# Fitting a minibinder to a molybdopterin converting factor subunit

This site posed a problem of mixed chemistry. Nonpolar side chains on the target's strands lay among charged groups from a helix and a loop, beside a proline-containing tail. A binder had to cover the greasy surface while accommodating its polar neighbours. The target was molybdopterin converting factor subunit 1 from Chara braunii, possibly one domain of it, and the binder was a 92-residue miniprotein.

Target sequence: MPAKIKVRVLFFALVKELLGKAATTMELDEGTDTARLLQLLTTKFPALKSISGSVMIAVNREYVYSPVRINNGDEIAFFPPISGG

Starting binder: GKERIKVIIDLKTNKVKVYDENGNELEKKLLGVQKRPKSDKKEVKTYTILVKDNGKKAIIVVTIERDKKTKELKVTPEAYEPFLEIEVEVIN

Predicted structure:
């Protein structure tokens, strides 16, 4: 059976507006990375679909440029895309 | 008790400067600017900024909503760090 991890997910600015909340706690399968987390969030909150390919992500206050593995107790933050029009 | 910083944002050029409480300019990286209309009457810009001070890093998000008719601004600073106090000056 897959092990579970618990994480705290934070949402800023437009991301917060689209989801209607500033934070949530999530249980994830061990081995989940930030790309998979974004997929899960987009399924749960379809409003994210329009920006999901370009959101900025931080793990434990460190900006990440590519998918990284998430560990139990991690804090993952999502910020608006870098370009808008 | 809290660490205070001042952020100056030029809305036309998207240039950002960050200063500590004593007026010293801090190293920063503008990670992103998102511009969107909120409605027919309002537009919004969000600046995501990495600030560095003596090897310490902080992520700041500043949302500026502008009323297209009145030009009135609503400025909402957010910090990932709960101990940061952020003052924003906007050049409009």
């Amino acid at each position: 059976m897959p092990a579970k991890i618990k994480v705290r997910v934070l949402f800023f600015a437009l991301v917060k507006e689209l989801l209607g909340k500033a934070a949530t706690t999530m249980e994830l399968d061990e081995g989940t990375d930030t790309a998979r987390l974004l997929q899960l969030l987009t399924t749960k909150f379809p409003a994210l679909k329009s920006i999901s390919g370009s959101v900025m992500i931080a793990v434990n206050r460190e900006y990440v440029y590519s998918p990284v593995r998430i560990n139990n107790g991690d804090e993952i933050a999502f910020f608006p895309p870098i370009s808008g029009g | 008790g809290k660490e205070r910083i001042k952020v100056i944002i030029d809305l036309k050029t998207n240039k950002v400067k960050v200063y500590d409480e004593n007026g010293n300019e801090l190293e920063k990286k503008l990670l992103g600017v998102q511009k969107r209309p909120k409605s027919d009457k309002k537009e919004v810009k969000t600046y995501t900024i990495l600030v560095k001070d003596n090897g310490k890093k902080a992520i700041i998000v500043v949302t500026i909503e502008r009323d297209k008719k009145t030009k009135e601004l609503k400025v909402t600073p957010e910090a990932y760090e709960p101990f940061l106090e952020i003052e924003v000056e906007v050049i409009n």

All structures and binding outcomes here were computational predictions, and none was measured. A script chose the changes to the binder. Each candidate was built on the parent sequence, the best design up to that point, and replaced it only by outperforming it.

## The binder's third strand

The first candidate, L31→I/Q34→E/R36→E/V61→T, underperformed the parent sequence in silico. It gave no reliable pose, so its contacts could not be read. Binder R36 had formed a salt bridge with target E17, which glutamate might repel, while threonine put a hydroxyl where V61 had met target F12 and F79.

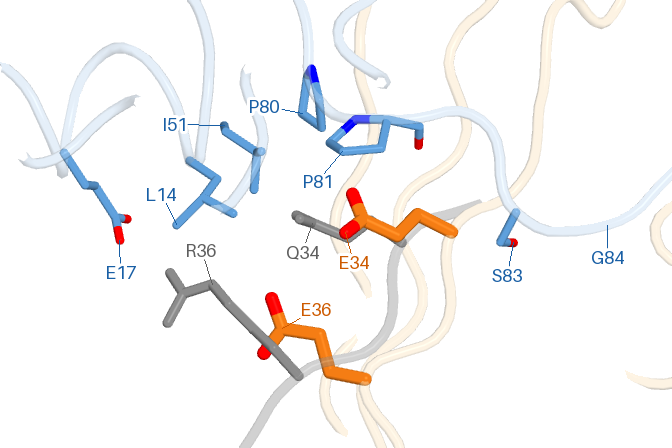
Q34→E and R36→E near target L14, E17 and P80, with old side chains gray, new ones orange and target residues blue. Throughout, dashed lines are the polar contacts of just the one model drawn; only those that persist from model to model count as bonds in the text.

K29→V/R36→N was predicted to be deleterious, and its placement was uncertain. Valine could not reproduce binder K29's hydrogen bond to target Y65. Asparagine lacked both the charge and the reach that had let R36 engage target E17 and L14.

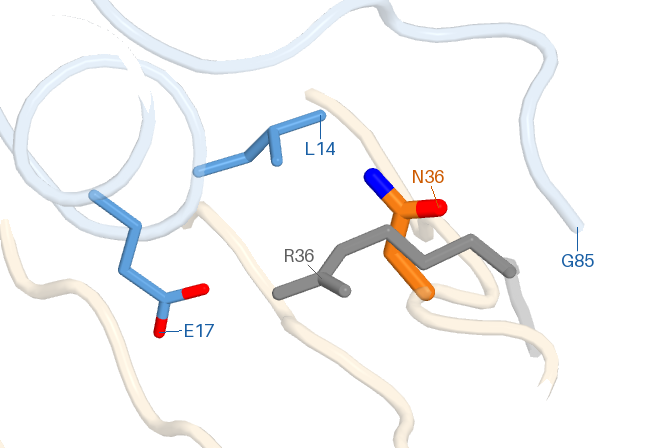
R36→N with target L14, E17 and G85.

The candidate K29→N/Q34→M/R36→K/I59→V underperformed badly in silico. Although lysine preserved the charge at 36, no dependable complex emerged. Shortening binder K29 beside target Y65, or I59 against target F79, may have contributed.

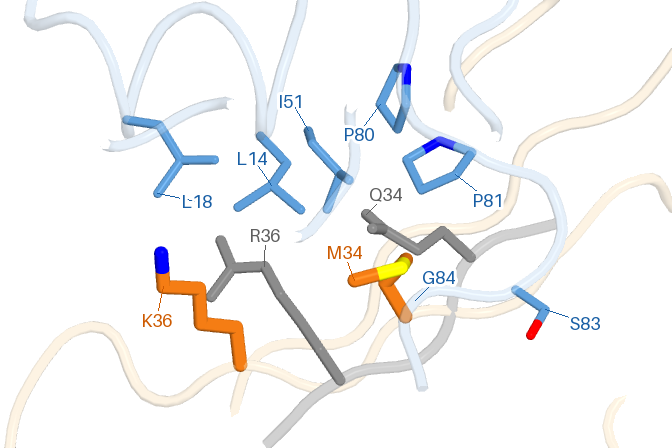
Q34→M and R36→K near target L14, P80 and P81.

Q34→H/E81→N outperformed the parent sequence in silico and replaced it. Glutamine had rested on target P80, whereas histidine covered P81 too, plausibly because a flat ring sits well against prolines. The binder's V33 backbone gained a hydrogen bond to target S83, and its Y80 reached target A58. The pair advanced even though N81 gave up the salt bridge to target R61.

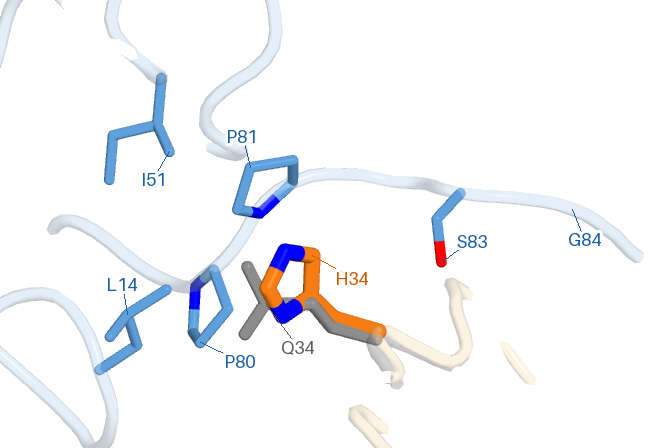
Q34→H beside target P80, P81 and S83.

## The face around target F12 and F79

For E78→Q/Y80→F, the prediction was strongly deleterious. Binder Q78 still packed on target F12 and hydrogen-bonded to the A13 backbone, but the salt bridge with K16 was gone. F80 retained much of tyrosine's packing while losing its hydrogen bonds to target E75 and the R61 backbone. Either polar loss could have mattered, despite new packing by binder T46 and I59.

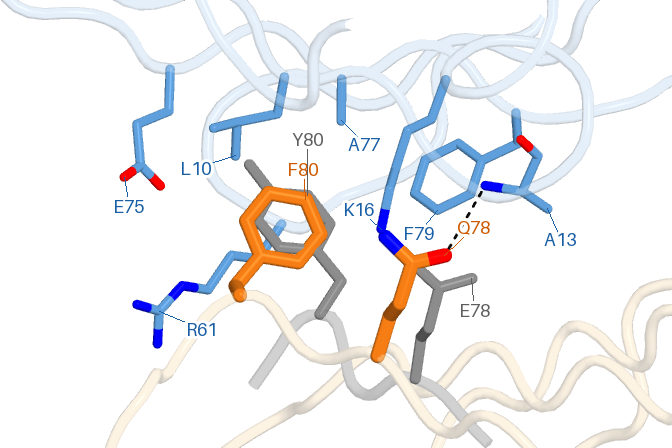
Y80→F and E78→Q near target K16, R61, E75 and F79.

K35→R/R36→M/Y80→I fell far below the parent sequence in silico, with no trustworthy pose. Binder K35 had only grazed target S83, but R36 had paired with target E17 and Y80 had lain across L10, F12, A77 and F79. A short, branched isoleucine may have fitted that patch poorly.

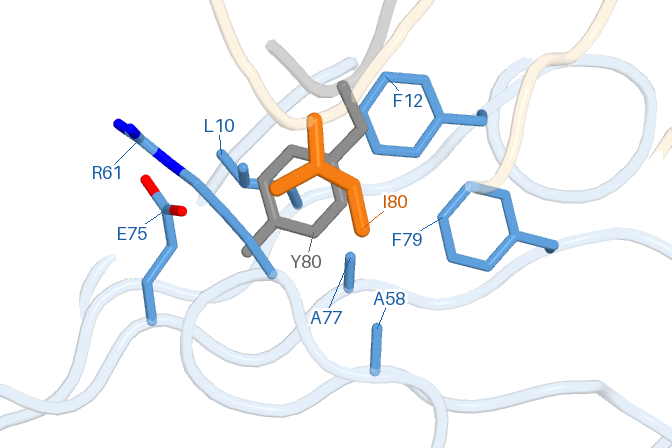
Y80→I among target L10, F12, A77 and F79.

R36→A/T63→W/A79→T was also predicted to be highly deleterious, and the binder's position was unresolved. Alanine removed most of the side chain that had met target L14 and E17. Binder T63 and A79 had just brushed target A13 and F12, respectively, and larger replacements may have crowded them.

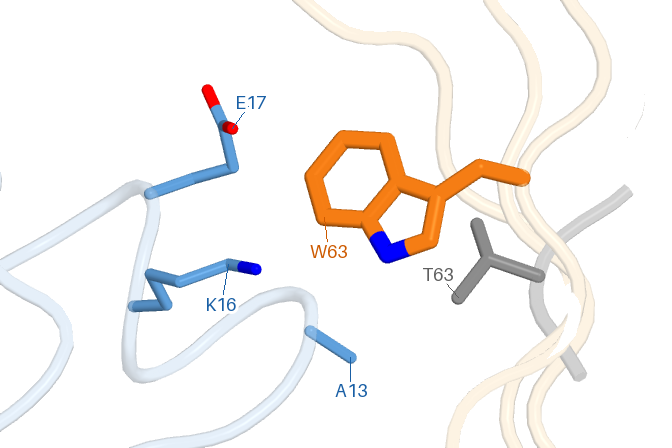
T63→W near target A13, K16 and E17.

With V33→F/Y80→E, the binder underperformed in silico. Its F33 added packing and a backbone hydrogen bond with target G84. E80, however, lost tyrosine's hydrogen bonds and its contact with target F79, and brought a negative charge close to target E75. Repulsion in a largely nonpolar setting probably outweighed the gains along the tail.

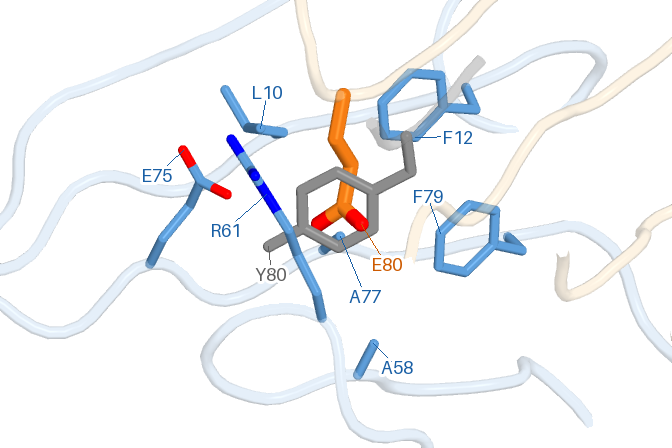
Y80→E with target R61, E75 and F79.

K35→E/R36→D/I59→W/P82→L proved severely deleterious in the prediction. No credible pose was available to explain it, but aspartate at 36 might have repelled target E17, and tryptophan may have been too large for binder I59's place on target F79.

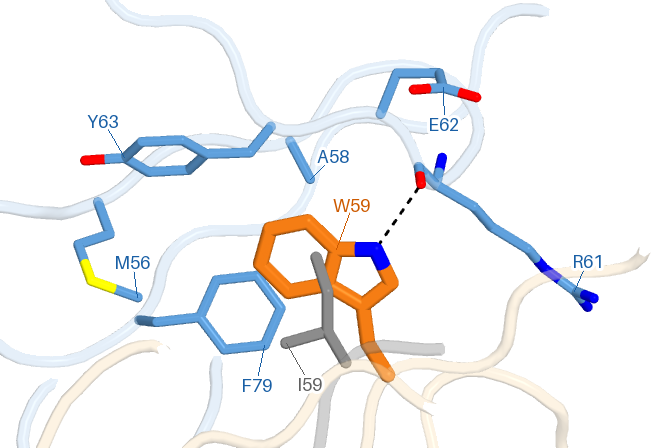
I59→W near target M56, Y63 and F79.

## Along the target's helix and tail

K35→H/R36→Y/K52→R was predicted to be beneficial and became the parent sequence. Binder Y36 kept the packing on target L14 without the salt bridge to E17, so that charge pair was dispensable here. H35 still only skimmed target S83, and R52 made no lasting contact. An aromatic ring may have suited the leucine, but the contacts did not explain the gain.

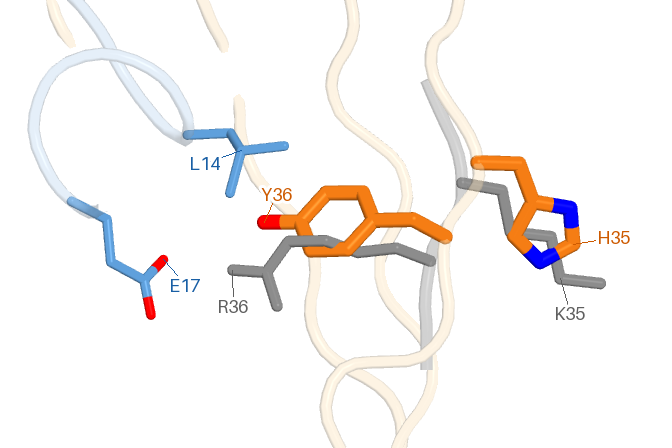
R36→Y and K35→H with target L14 and E17.

The combination V33→N/H34→W/E78→I underperformed by a wide margin in silico and could not be placed with confidence. Isoleucine could supply neither binder E78's salt bridge to target K16 nor its hydrogen bond to the A13 backbone. Tryptophan may also have overfilled the space by the target's prolines.

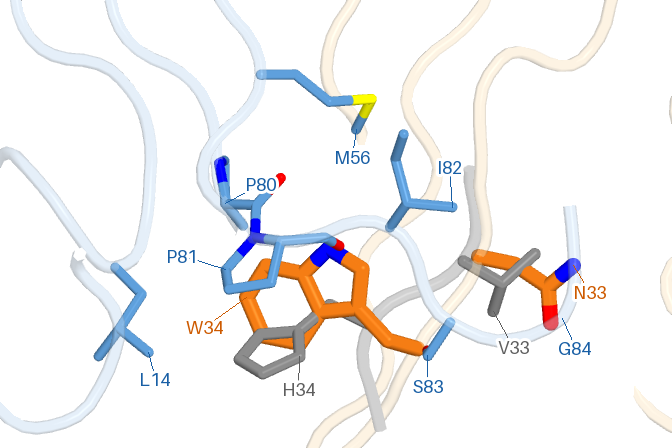
H34→W and V33→N laid onto the parent sequence's pose, near target P80, P81 and S83.

K2→L/H34→N/K71→G was predicted to be very deleterious, again without a reliable complex. Of the replaced residues, only H34 had steadily contacted the target, at P80 and P81. Yet glycine could have loosened the binder's sixth strand, so the loss could not be assigned to asparagine.

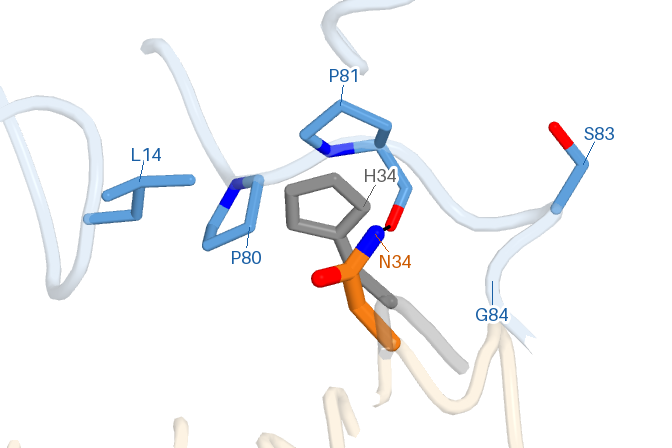
H34→N beside target L14, P80 and P81.

## The binder's central strands and adjoining loop

K29→V/K57→E/Y80→A heavily underperformed the parent sequence in silico, leaving the pose in doubt. Valine could not hydrogen-bond to target Y65, and glutamate reversed the charge that had paired with target E62. Alanine at 80 probably left the patch around target F12 and F79 underfilled.

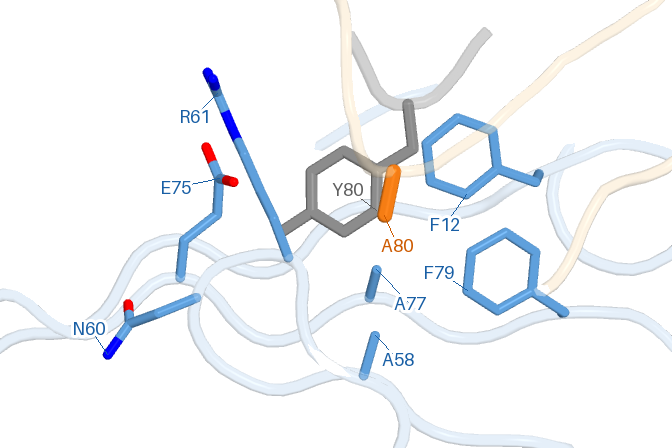
Y80→A with target F12, R61, A77 and F79.

The candidate K28→R/T48→I/A58→D/Y80→M outperformed in silico and was carried forward. Binder I48 offered target M56 and F79 a wholly nonpolar side chain in place of threonine. M80 lost tyrosine's hydrogen bond to target E75 but still packed on L10, F12, R61, A77 and F79, perhaps helped by its flexibility.

Binder D58 lightly touched target R61, I59 gained packing there, and R28 made no steady contact. Binder K29 and T46 lost their holds on target Y65 and P80, respectively. Better nonpolar fit was a plausible explanation, though no change was isolated.

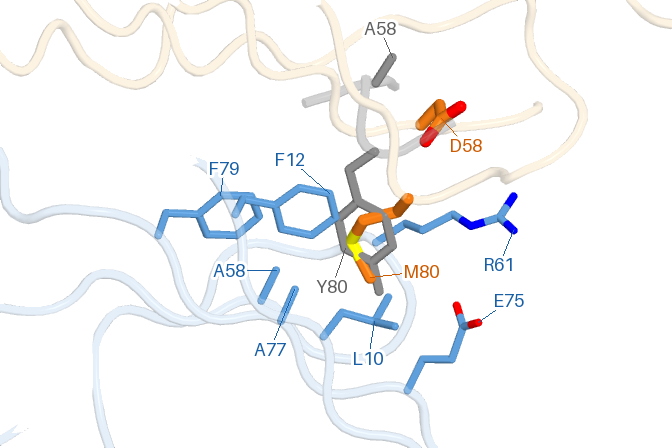
Y80→M and A58→D near target F12, R61, E75 and F79.

R28→K/H34→F/M80→Y was predicted to be deleterious. Binder K28 stayed clear of the target, while F34 added target L14 to its proline contacts. Y80 hydrogen-bonded to the target backbone at R61 and E75 but lacked methionine's packing on F12. That exchange may have been unfavorable, although F34 could also have been responsible.

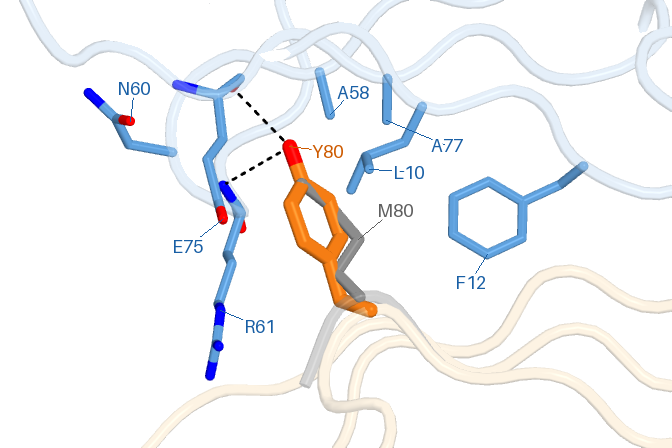
M80→Y among target F12, R61, E75 and A77.

Y36→F/I48→V/V61→Q/T63→I underperformed sharply in silico and yielded no convincing pose. Valine shortened the binder's reach toward target M56 and F79. Glutamine at 61, like threonine earlier, introduced polarity against target F12 and F79, where a buried amide would probably be costly.

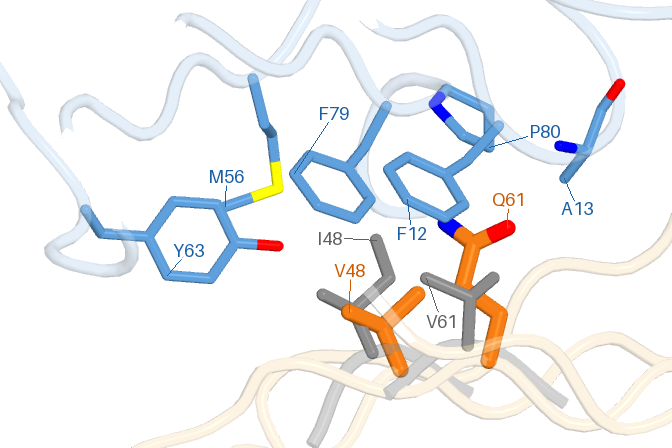
V61→Q and I48→V near target F12, M56 and F79.

## The edges of the interface

The predicted effect of K29→N/K57→M/N81→R was strongly deleterious. Binder N29 lost lysine's faint contact with target Y65, and M57 packed on target E62 without the salt bridge. R81 packed against target R61, possibly bringing like charges too close. These modest shifts did not clearly account for so large a drop.

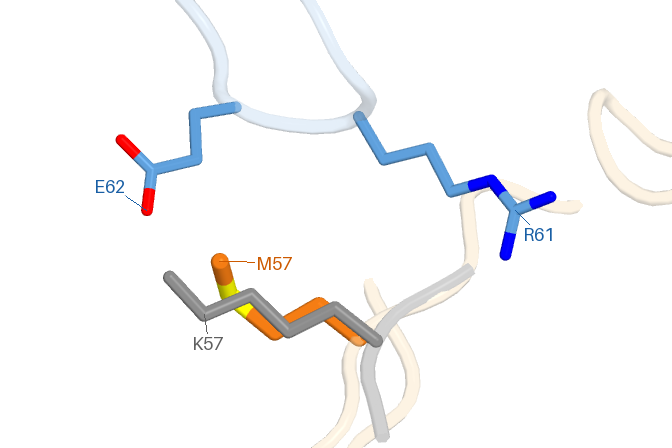
K57→M with target R61 and E62.

H35→I/L50→A/K57→P was beneficial in the prediction and became the parent sequence. Binder P57 also gave up the salt bridge, but packed on both target R61 and E62. The backbone of I35 hydrogen-bonded to target S83, perhaps because isoleucine favors an extended strand. A50 dropped a marginal contact with target R61. Elsewhere, binder K29 regained its hydrogen bond to target Y65, while M80 left target L10.

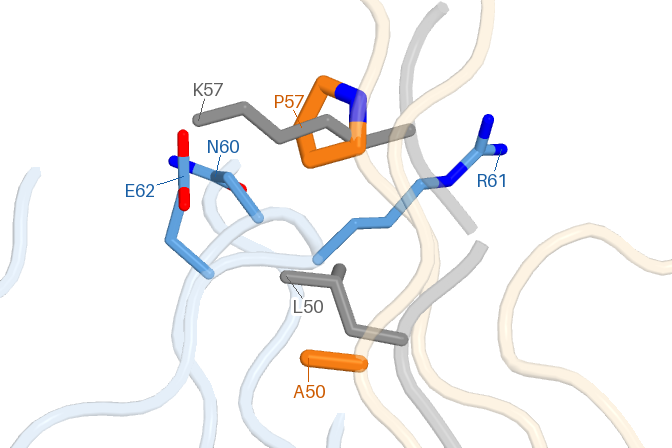
K57→P and L50→A near target N60, R61 and E62.

Y19→F/H34→N/I35→E/I91→L was predicted to be neutral, so the parent sequence stayed. Binder N34 kept target P80 and traded packing on L14 and P81 for a hydrogen bond to the P81 backbone. E35 preserved the backbone bond to target S83, V33 gained one, and positions 19 and 91 made no steady contact. Asparagine at 34 was thus tolerated in this setting.

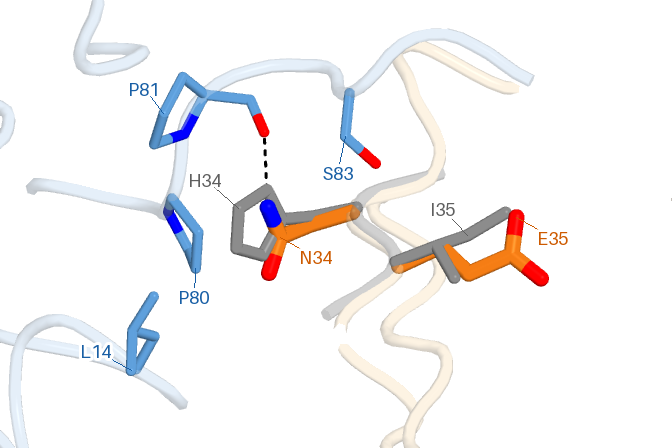
H34→N and I35→E beside target L14, P80, P81 and S83.

## The assembled interface

The best design was the candidate that introduced H35→I/L50→A/K57→P. It far outperformed the starting binder in silico, with a confidently predicted interface. Relative to the start, it carried K28→R/Q34→H/K35→I/R36→Y/T48→I/L50→A/K52→R/K57→P/A58→D/Y80→M/E81→N.

Final binder: GKERIKVIIDLKTNKVKVYDENGNELERKLLGVHIYPKSDKKEVKTYIIAVRDNGKPDIIVVTIERDKKTKELKVTPEAMNPFLEIEVEVIN

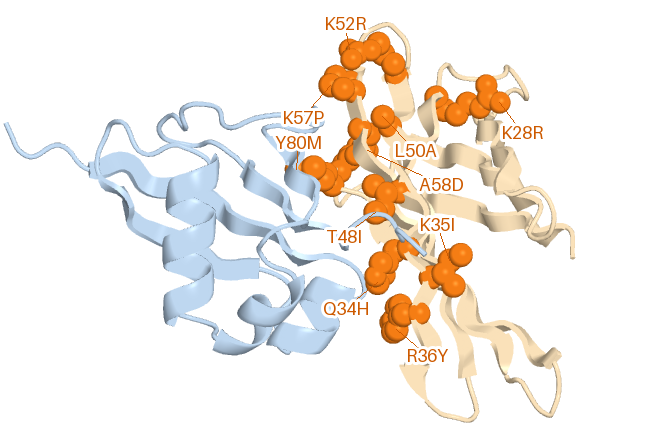
The final complex, with the target pale blue, the binder pale orange and side chains that differ from the start as orange spheres.

Because changes always came in groups, the preferences at single positions remained inferences. At the centre, the predictions favored nonpolar cover for target F12, M56 and F79, supplied by binder I48, I59, V61 and M80. Methionine or tyrosine served at 80, with methionine in the best design.

Along the target's tail, they favored H34 against the prolines and backbone hydrogen bonds from binder positions 33 and 35 to target S83. Binder Y36 covered target L14, and P57 lay against target R61 and E62.

At the rim, the predictions favored keeping binder E78 for target K16 and the A13 backbone, and K29 for target Y65. The final model also paired binder K38 with target E17 and R52 with target E62, although binder E65 remained near the like charge of target E17. The substitutions to avoid, judging from the disfavored candidates, were polar groups at 61, much greater bulk at 59 or 63, short side chains at 80, and acids at 36, 57 or 80, where they would face the target's glutamates.